Editing a minibinder against an Rrf2 family regulator

A methionine on one of the target's helices stood out in this site, ringed by aromatic side chains of the binder. The target was an Rrf2 family transcriptional regulator from Rhodobacterales, and the binder was a helical protein of 86 residues. All structures were computed, and each change in binding reflects a model's assessment of the predicted interface rather than a measurement.

Target sequence: MRLTGFSDLSFRVLLFTATKQDKLVTIDEMNEFYSVSRGHLMKVVNALTRSGYLESIRGRSGGLRLARPPEDINLAAVLRETEADFSLVECMRAGNTCKLSPMCRLKSPLNEAMTAFMETLGKYTLEDIILQEYAFAP

Starting binder: GEERERLRARLRQEAHEEFYDENGEEFADMDDELDRLAAEFFRLDEDGDEERAERVAELYFERRKEYNEIFDAEFRVYLRENYGLN

The two are predicted to dock like this:
């Protein structure tokens, strides 16, 4: 089991930006540091901006900063925004073709596990996981 | 050392926003082109045309680089003339 690449990159973008709160960051900087395509970064940045976690500053290079204090950015909330179809098995997904769905007894234990996962993650904010700036030095 | 560097960075950021507020009209056409390219990228990506979306993203960042070169050159003059900064 793993988070989507989109969710993983979303957390990486927030960490990079939070660590450098005193200055703007850019997609080009994150592209160079993480070696992730600019297109993927564009999609993540757009989603985080629309969700109110990032803001874009007009002018040079579309500079980015956090739109909220890091202590106000809940990790479970971020994940809910970035994992649109957070389903563990086929029968929990859109377009389910499982013939056992009405009688399936696996969904309830998996929903309970997912709830516990999100509750645990919901105890933490971006502030709790901020790295020191030297972690992002070239 | 470090606190002085943070305060200097904050001053430069404030000057940057001031410069853009006072001179942003000069960059309006380039801003509009960048907005159009970004919108085209998201449209192509939503349509599943990953190849064209990537080409538009590359063009967007090429235009962004051109924008930044012009902006940085003018901002450097602004900092020197208005703040005595380099």
């Amino acid at each position: 089991m793993r988070l989507t690449g989109f969710s993983d990159l979303s957390f990486r973008v927030l960490l990079f930006t939070a660590t450098k709160q005193d200055k703007l960051v850019t997609i080009d900087e994150m592209n160079e540091f993480y070696s992730v395509s600019r297109g993927h970064l564009m999609k993540v940045v757009n989603a985080l901006t629309r969700s109110g976690y990032l803001e874009s500053i007009r002018g040079r290079s579309g500079g980015l900063r956090l739109a909220r204090p890091p202590e106000d950015i809940n990790l479970a909330a971020v994940l809910r925004e970035t994992e649109a179809d957070f389903s563990l098995v086929e029968c929990m997904r859109a377009g389910n073709t499982c013939k056992l769905s009405p009688m399936c007894r696996l969904k309830s234990p998996l929903n309970e596990a997912m709830t516990a996962f999100m509750e645990t993650l919901g105890k933490y904010t971006l502030e709790d996981i901020i790295l020191q700036e030297y972690a992002f030095a070239p | 050392g470090e606190e002085r560097e943070r305060l200097r960075a904050r001053l430069r950021q404030e000057a940057h926003e001031e410069f853009y507020d006072e001179n942003g009209e000069e960059f309006a056409d380039m801003d509009d082109e960048l907005d159009r390219l970004a919108a085209e990228f998201f449209r192509l990506d939503e349509d599943g045309d990953e190849e064209r979306a990537e080409r538009v993203a590359e063009l967007y960042f090429e235009r962004r680089k051109e924008y930044n070169e012009i902006f940085d050159a003018e901002f450097r003059v602004y900092l020197r003339e208005n703040y005595g900064l380099n």

That methionine, target M42, shared a helical surface with R38, G39, K43 and N46, and binder F41, F42, Y60 and F61 gathered around it. A target loop running from I57 to G62 lay against binder H16 and Y20 of helix 1 and R64, Y67, N68, F71 and D72 of helix 2. Every edit below was to the binder, and each step was built on the running best and compared with it.

Step 1. Y20→W + F41→R was predicted to destabilize the complex severely. In helix 1, Y20 had rested on target R58 and G59, and F41 on target G39, M42 and K43. The variant had no reliable pose from which to read new contacts. Tryptophan may have been too bulky for the loop, or arginine unwelcome beside the target's positive K43, but the two effects could not be separated. The starting design remained the running best.

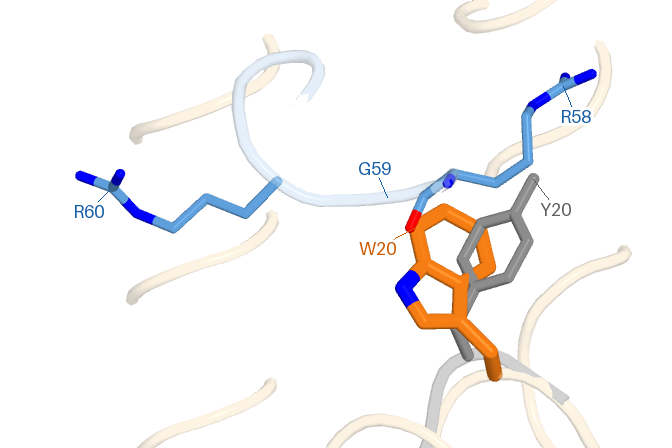
Y20→W laid onto the earlier design's pose near target R58, G59 and R60, with the old side chain gray, the new one orange and target residues blue. The close-ups each come from a single predicted structure, whose polar contacts are dashed; the text counts only contacts that most of the models share.

Step 2. With F61→Q + D72→R, the design was far less likely to bind, by the model. Both positions lay in helix 2, where F61 had covered target I27, R38 and M42 and D72 had formed a salt bridge with target R60. The model could not place the variant with confidence. Trading a hydrophobic ring for an amide and setting a positive charge against an arginine were both plausible causes. Neither edit was kept.

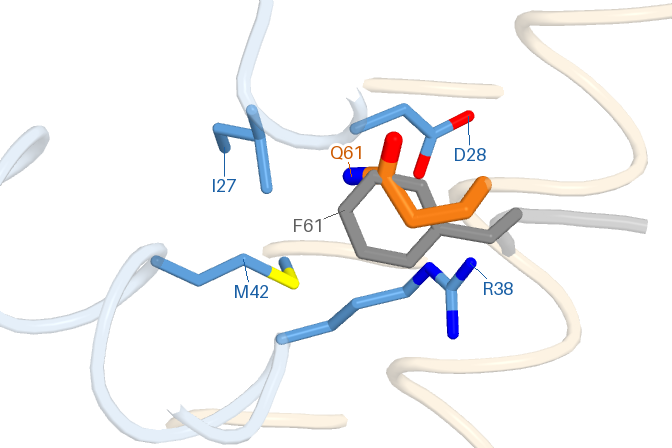
F61→Q with target I27, D28, R38 and M42.

Step 3. F61→W was predicted to weaken binding, and again the pose was uncertain. Tryptophan kept the aromatic character that glutamine had lacked, so being aromatic was evidently not enough. The space among target I27, R38 and M42 probably suited a hydrophobic ring of phenylalanine's size. F61 stayed.

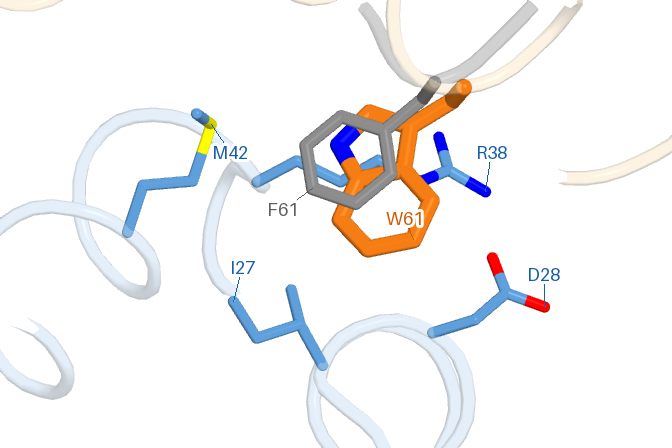
F61→W with target I27, D28, R38 and M42.

Step 4. A57→G left predicted affinity essentially unchanged. This helix 2 alanine had only grazed target G39 and M42, and glycine made no consistent contact. The methyl group seemed to contribute little in this design, and the running best kept it.

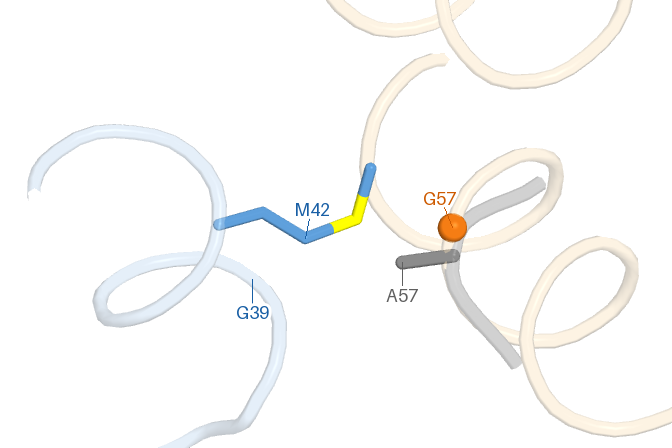
A57→G with target G39 and M42.

Step 5. L79→A scored above the running best and replaced it. Neither leucine nor alanine at this position, late in helix 2, held a contact with the target, so local chemistry did not explain the gain. Elsewhere, binder E54 acquired a hydrogen bond to the backbone of target G39, A57 settled on target R38, and F61 reached target D28, while N68 stopped leaning on target R60. The smaller side chain may have let the helices sit a little differently.

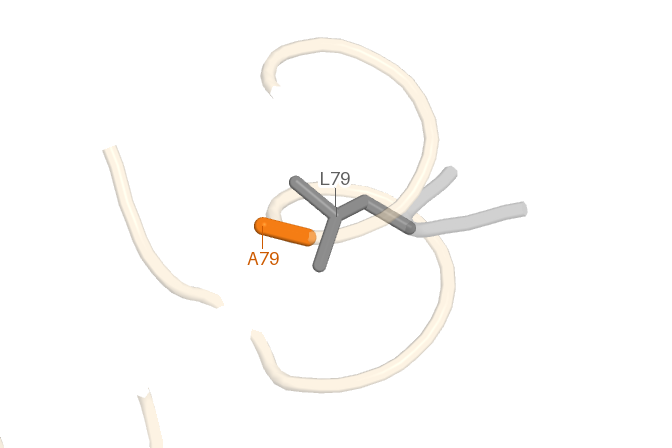
L79→A, with no target residue close enough to be drawn.

Step 6. Predicted affinity decreased with D45→A + E54→Q. In helix 1, D45 had lain against target K43 and paired with its charge, whereas alanine hardly reached it. In helix 2, Q54 failed to keep the glutamate's hydrogen bond to the target G39 backbone. Binder E50 took up a salt bridge with K43, and binder R10 formed one with target D22, but these apparently did not make up for the losses. The pair was dropped.

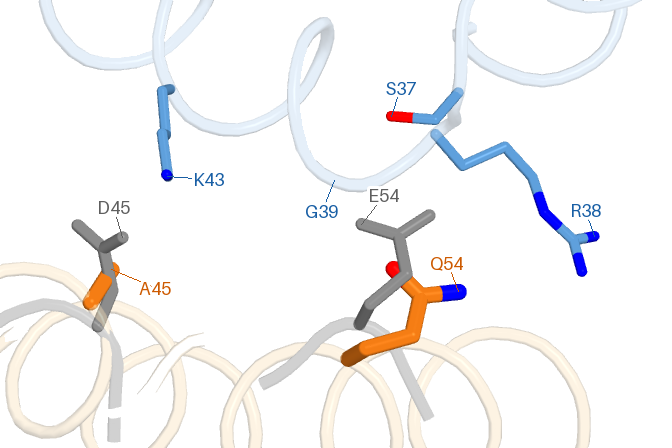
E54→Q + D45→A with target S37, R38, G39 and K43.

Step 7. E54→Q alone also scored below the running best. The bond to target G39 vanished again, along with the packing of binder A57 on target R38 and of F61 on target N31. Backbone NH groups near the start of a helix are good partners for a carboxylate, and a neutral amide probably held this spot less well. This edit was sufficient for a loss, which left the cost of D45→A unresolved. E54 was retained.

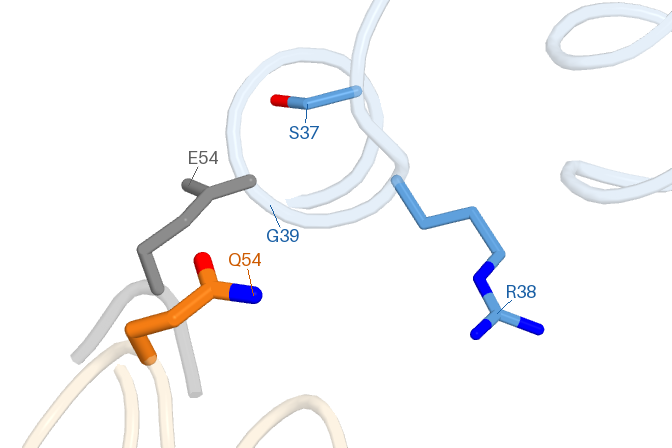
E54→Q with target S37, R38 and G39.

Step 8. Q13→I was predicted to strengthen binding and was carried forward. The helix 1 glutamine had lain on target L24, while isoleucine only brushed target D22, L24 and R65. Binder Y67 also lost a hydrogen bond to the target G59 backbone. A compact nonpolar side chain may have suited this edge of the site, but the contacts gave no clear reason for the improvement.

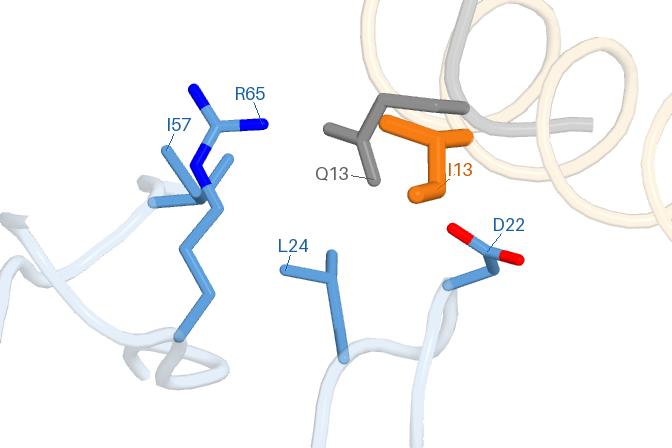
Q13→I with target D22, L24, I57 and R65.

Step 9. E54→Q, now on the design carrying I13, was predicted to weaken binding sharply. Here the glutamate had been hydrogen bonded to the backbone of both target R38 and G39, and glutamine kept no lasting contact. Binder A57, F61 and R64 also came away from target R38, N31 and I27, respectively. The larger penalty was consistent with the carboxylate having become a firmer anchor for helix 2. The edit was again set aside.

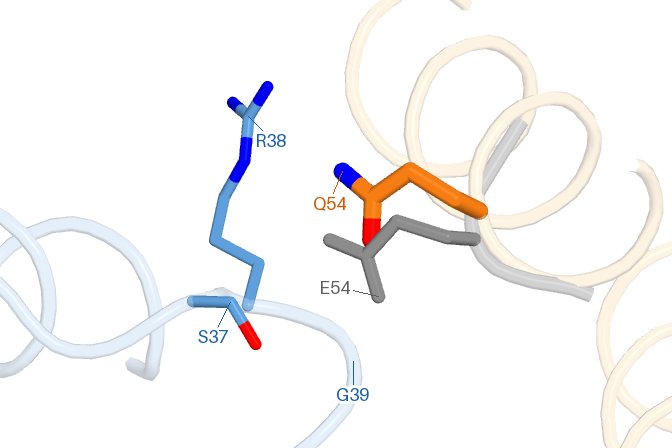
E54→Q with target S37, R38 and G39.

Step 10. A38→Q + F71→Y was predicted to stabilize the complex, and the variant became the running best. In helix 1, alanine had scarcely reached target M42, but the longer glutamine packed against it. In helix 2, tyrosine preserved the phenylalanine's contact with target G59 and R60 and added a hydrogen bond to the G59 backbone, a natural use for its hydroxyl. Binder I13 now nestled against target I57 and R65, although Y20 left target R58 and binder R64 came close to the like-charged target R60. Either edit, or both, could have produced the gain.

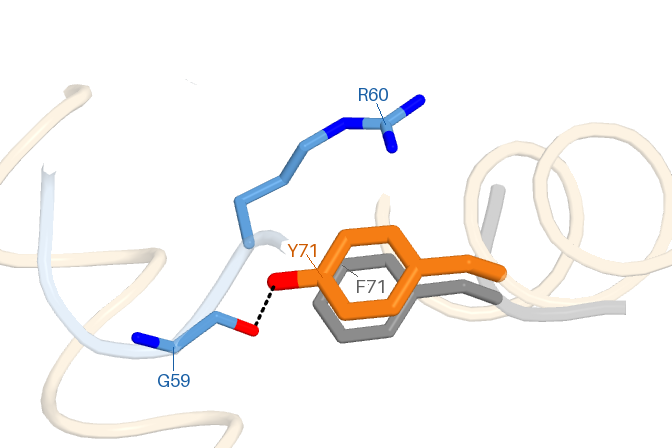
F71→Y with target G59 and R60.

Step 11. F41→M + F42→L scored far below the running best. Of these helix 1 neighbors, M41 still touched target M42 and K43 but lost G39, and L42 still touched target K43 and N46 but lost M42. Binder I13 also slipped off target I57 and R65. Both replacements were hydrophobic, which suggested that the broad, flat shape of at least one ring mattered. Both phenylalanines stayed.

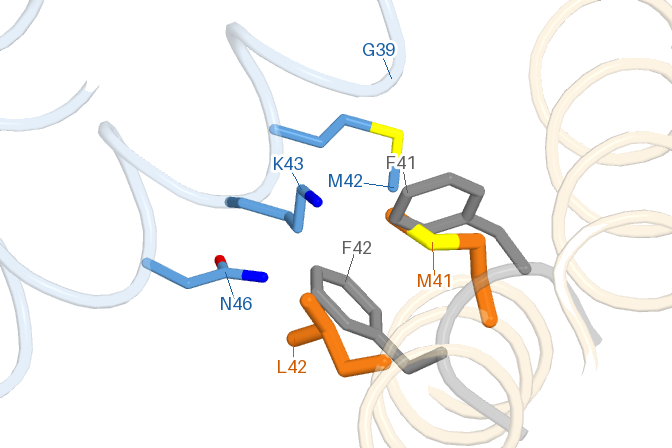
F41→M + F42→L with target G39, M42, K43 and N46.

Step 12. F42→Y caused a large decrease in predicted affinity. Tyrosine made a hydrogen bond to the backbone of target M42 and stayed on target N46, but gave up the packing on M42 and K43. Binder E54 also lost its backbone bonds to target R38 and G39. Accommodating the hydroxyl probably displaced the ring, which, like leucine in step 11, no longer covered the methionine. The edit was discarded.

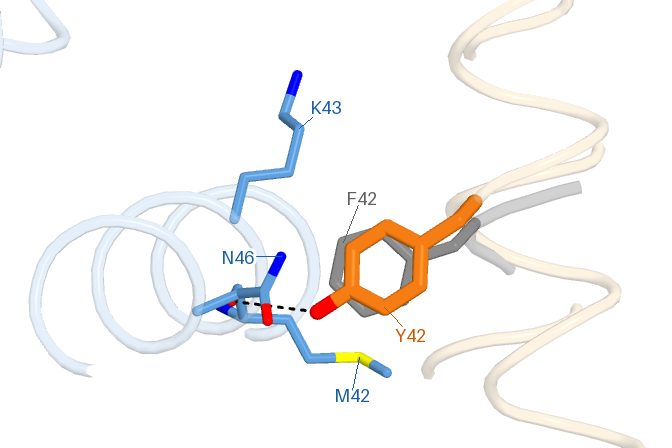
F42→Y with target M42, K43 and N46.

Step 13. F41→V made the design much less likely to bind, by the model. Valine reached only target M42, leaving G39 and K43, and the binder shifted on the target, with I13 moving from target I57 and R65 to D22 and K23. A short side chain apparently could not span this surface. Glycine leaves an exposed patch that a ring can lie across, and neither valine nor the earlier methionine had reached target G39. F41 was kept.

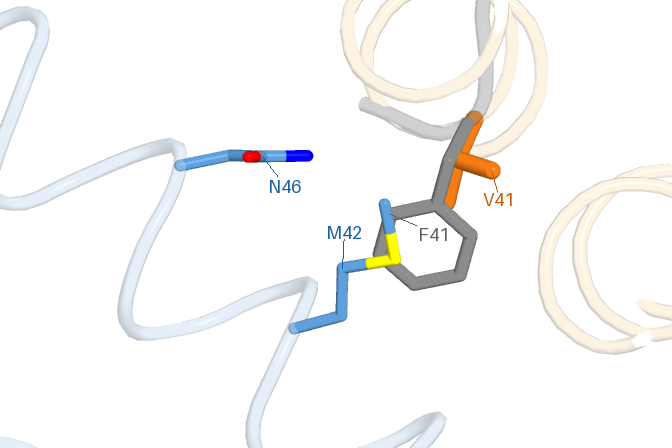
F41→V with target M42 and N46, the old binder laid onto the new pose.

Step 14. I13→L was predicted to destabilize the complex substantially. Leucine packed on target L24, as the original glutamine had, instead of on target I57 and R65. Nearby, binder E17 lost its contact with target R58, and D21 lost its salt bridge to the same arginine. Since leucine and isoleucine are isomers, shape was the likelier explanation than hydrophobicity, perhaps through isoleucine's branch close to the backbone. The running best held on to I13.

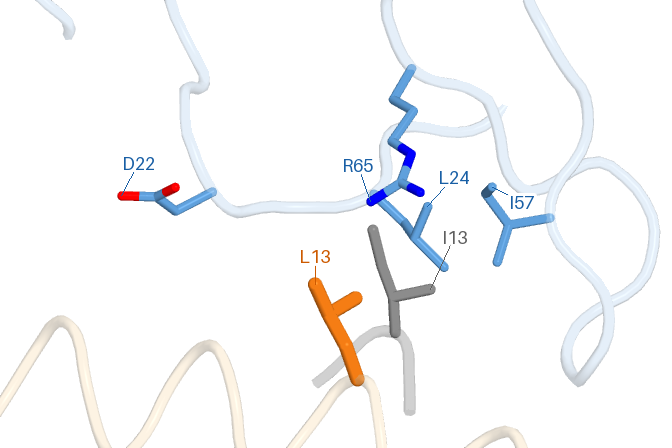
I13→L with target D22, L24, I57 and R65.

Step 15. Predicted affinity fell steeply with N68→D. The helix 2 asparagine had linked target D28 and R60 through hydrogen bonds, whereas aspartate turned to target S61, bonding with its side chain and backbone. Binder E54 lost its hold on target R38 and G39 as well. An amide can both donate and accept hydrogen bonds, while a carboxylate only accepts and would probably be repelled by D28. N68 remained.

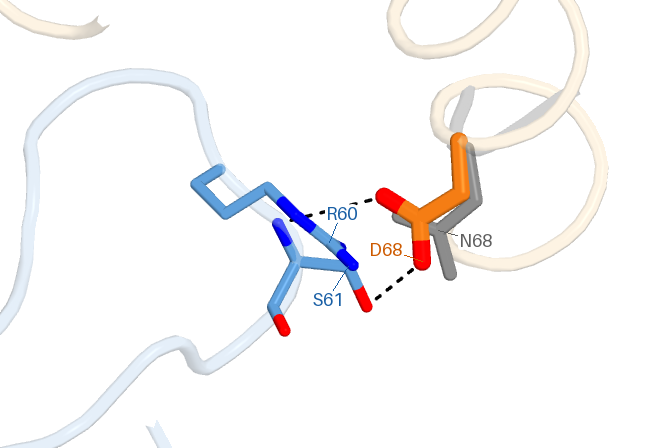
N68→D with target R60 and S61, the old binder laid onto the new pose.

Step 16. R64→N was predicted to weaken binding greatly. From helix 2, the arginine had packed on target I27 and D28, formed a salt bridge with D28, and hydrogen bonded to the side chain and backbone of target S61. Asparagine merely skimmed I27. Losing the arginine's reach and charge seemingly outweighed any relief from its closeness to target R60. The edit was not adopted.

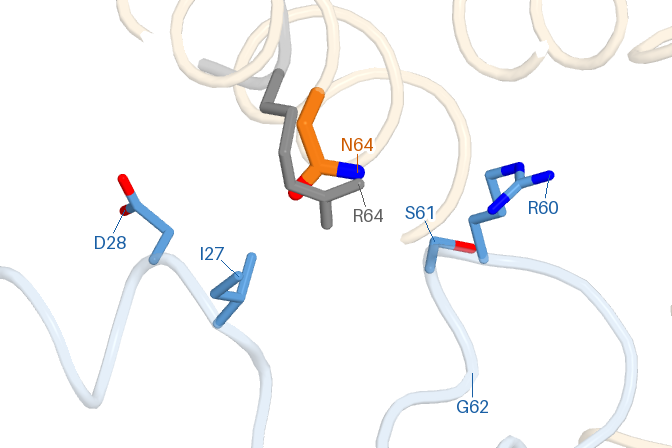
R64→N with target I27, D28, R60, S61 and G62.

Step 17. L34→R scored below the running best. The helix 1 leucine had made only glancing contact with target S61, and arginine formed a hydrogen bond to it. Meanwhile, binder F42 came off target M42 and I13 came off target R65. A long, charged side chain here may have disturbed packing worth more than the added bond. L34 stayed.

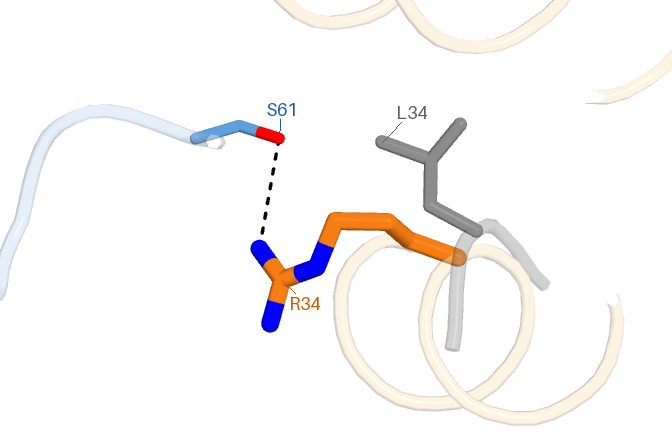
L34→R with target S61.

The best design overall came from step 10 and carried Q13→I + A38→Q + F71→Y + L79→A. It scored far above the starting design, and the model was confident in its interface.

Final binder: GEERERLRARLRIEAHEEFYDENGEEFADMDDELDRLQAEFFRLDEDGDEERAERVAELYFERRKEYNEIYDAEFRVYARENYGLN

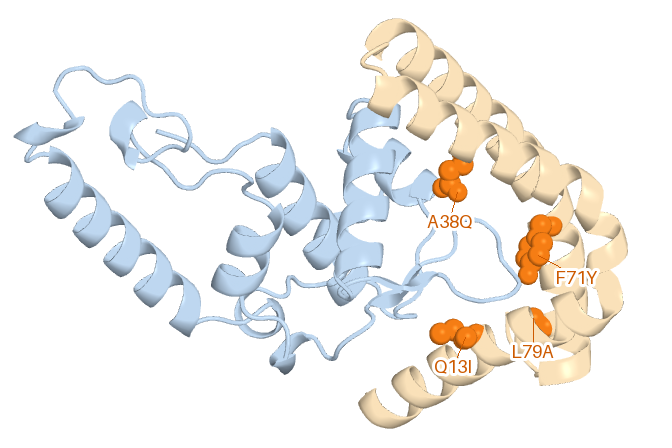
The whole final complex, with the target pale blue, the binder pale orange and the side chains that differ from the start as orange spheres.

For this target, the predictions favored closely fitted rings around its M42. Phenylalanine was preferred at binder positions 41, 42 and 61, with Y60 and Q38 completing the packing. Just beside them, the model favored a glutamate at binder 54 to meet the backbone of target R38 and G39. Binder D45 paired with target K43, though its own contribution was never isolated.

Along the target's loop, the predictions favored a long, positive arginine at binder 64 for target D28 and S61, and a neutral asparagine at 68 between target D28 and R60. Binder Y71 bonded to the target G59 backbone, but was only ever introduced together with Q38, and binder D21 and D72 offered negative charges to target R58 and R60. Isoleucine did best at binder 13, against target I57 and R65, and alanine at 79 was preferred to leucine without touching the target.

The predictions argued against shrinking, enlarging or adding polarity to the central phenylalanines, neutralizing E54, shortening R64, or placing an acid near target D28. They also disfavored new hydrogen bonds that came at the expense of existing contacts, as with Y42, D68 and R34 in the binder. Even swaps as mild as isoleucine to leucine were predicted to be costly where a side chain already fitted.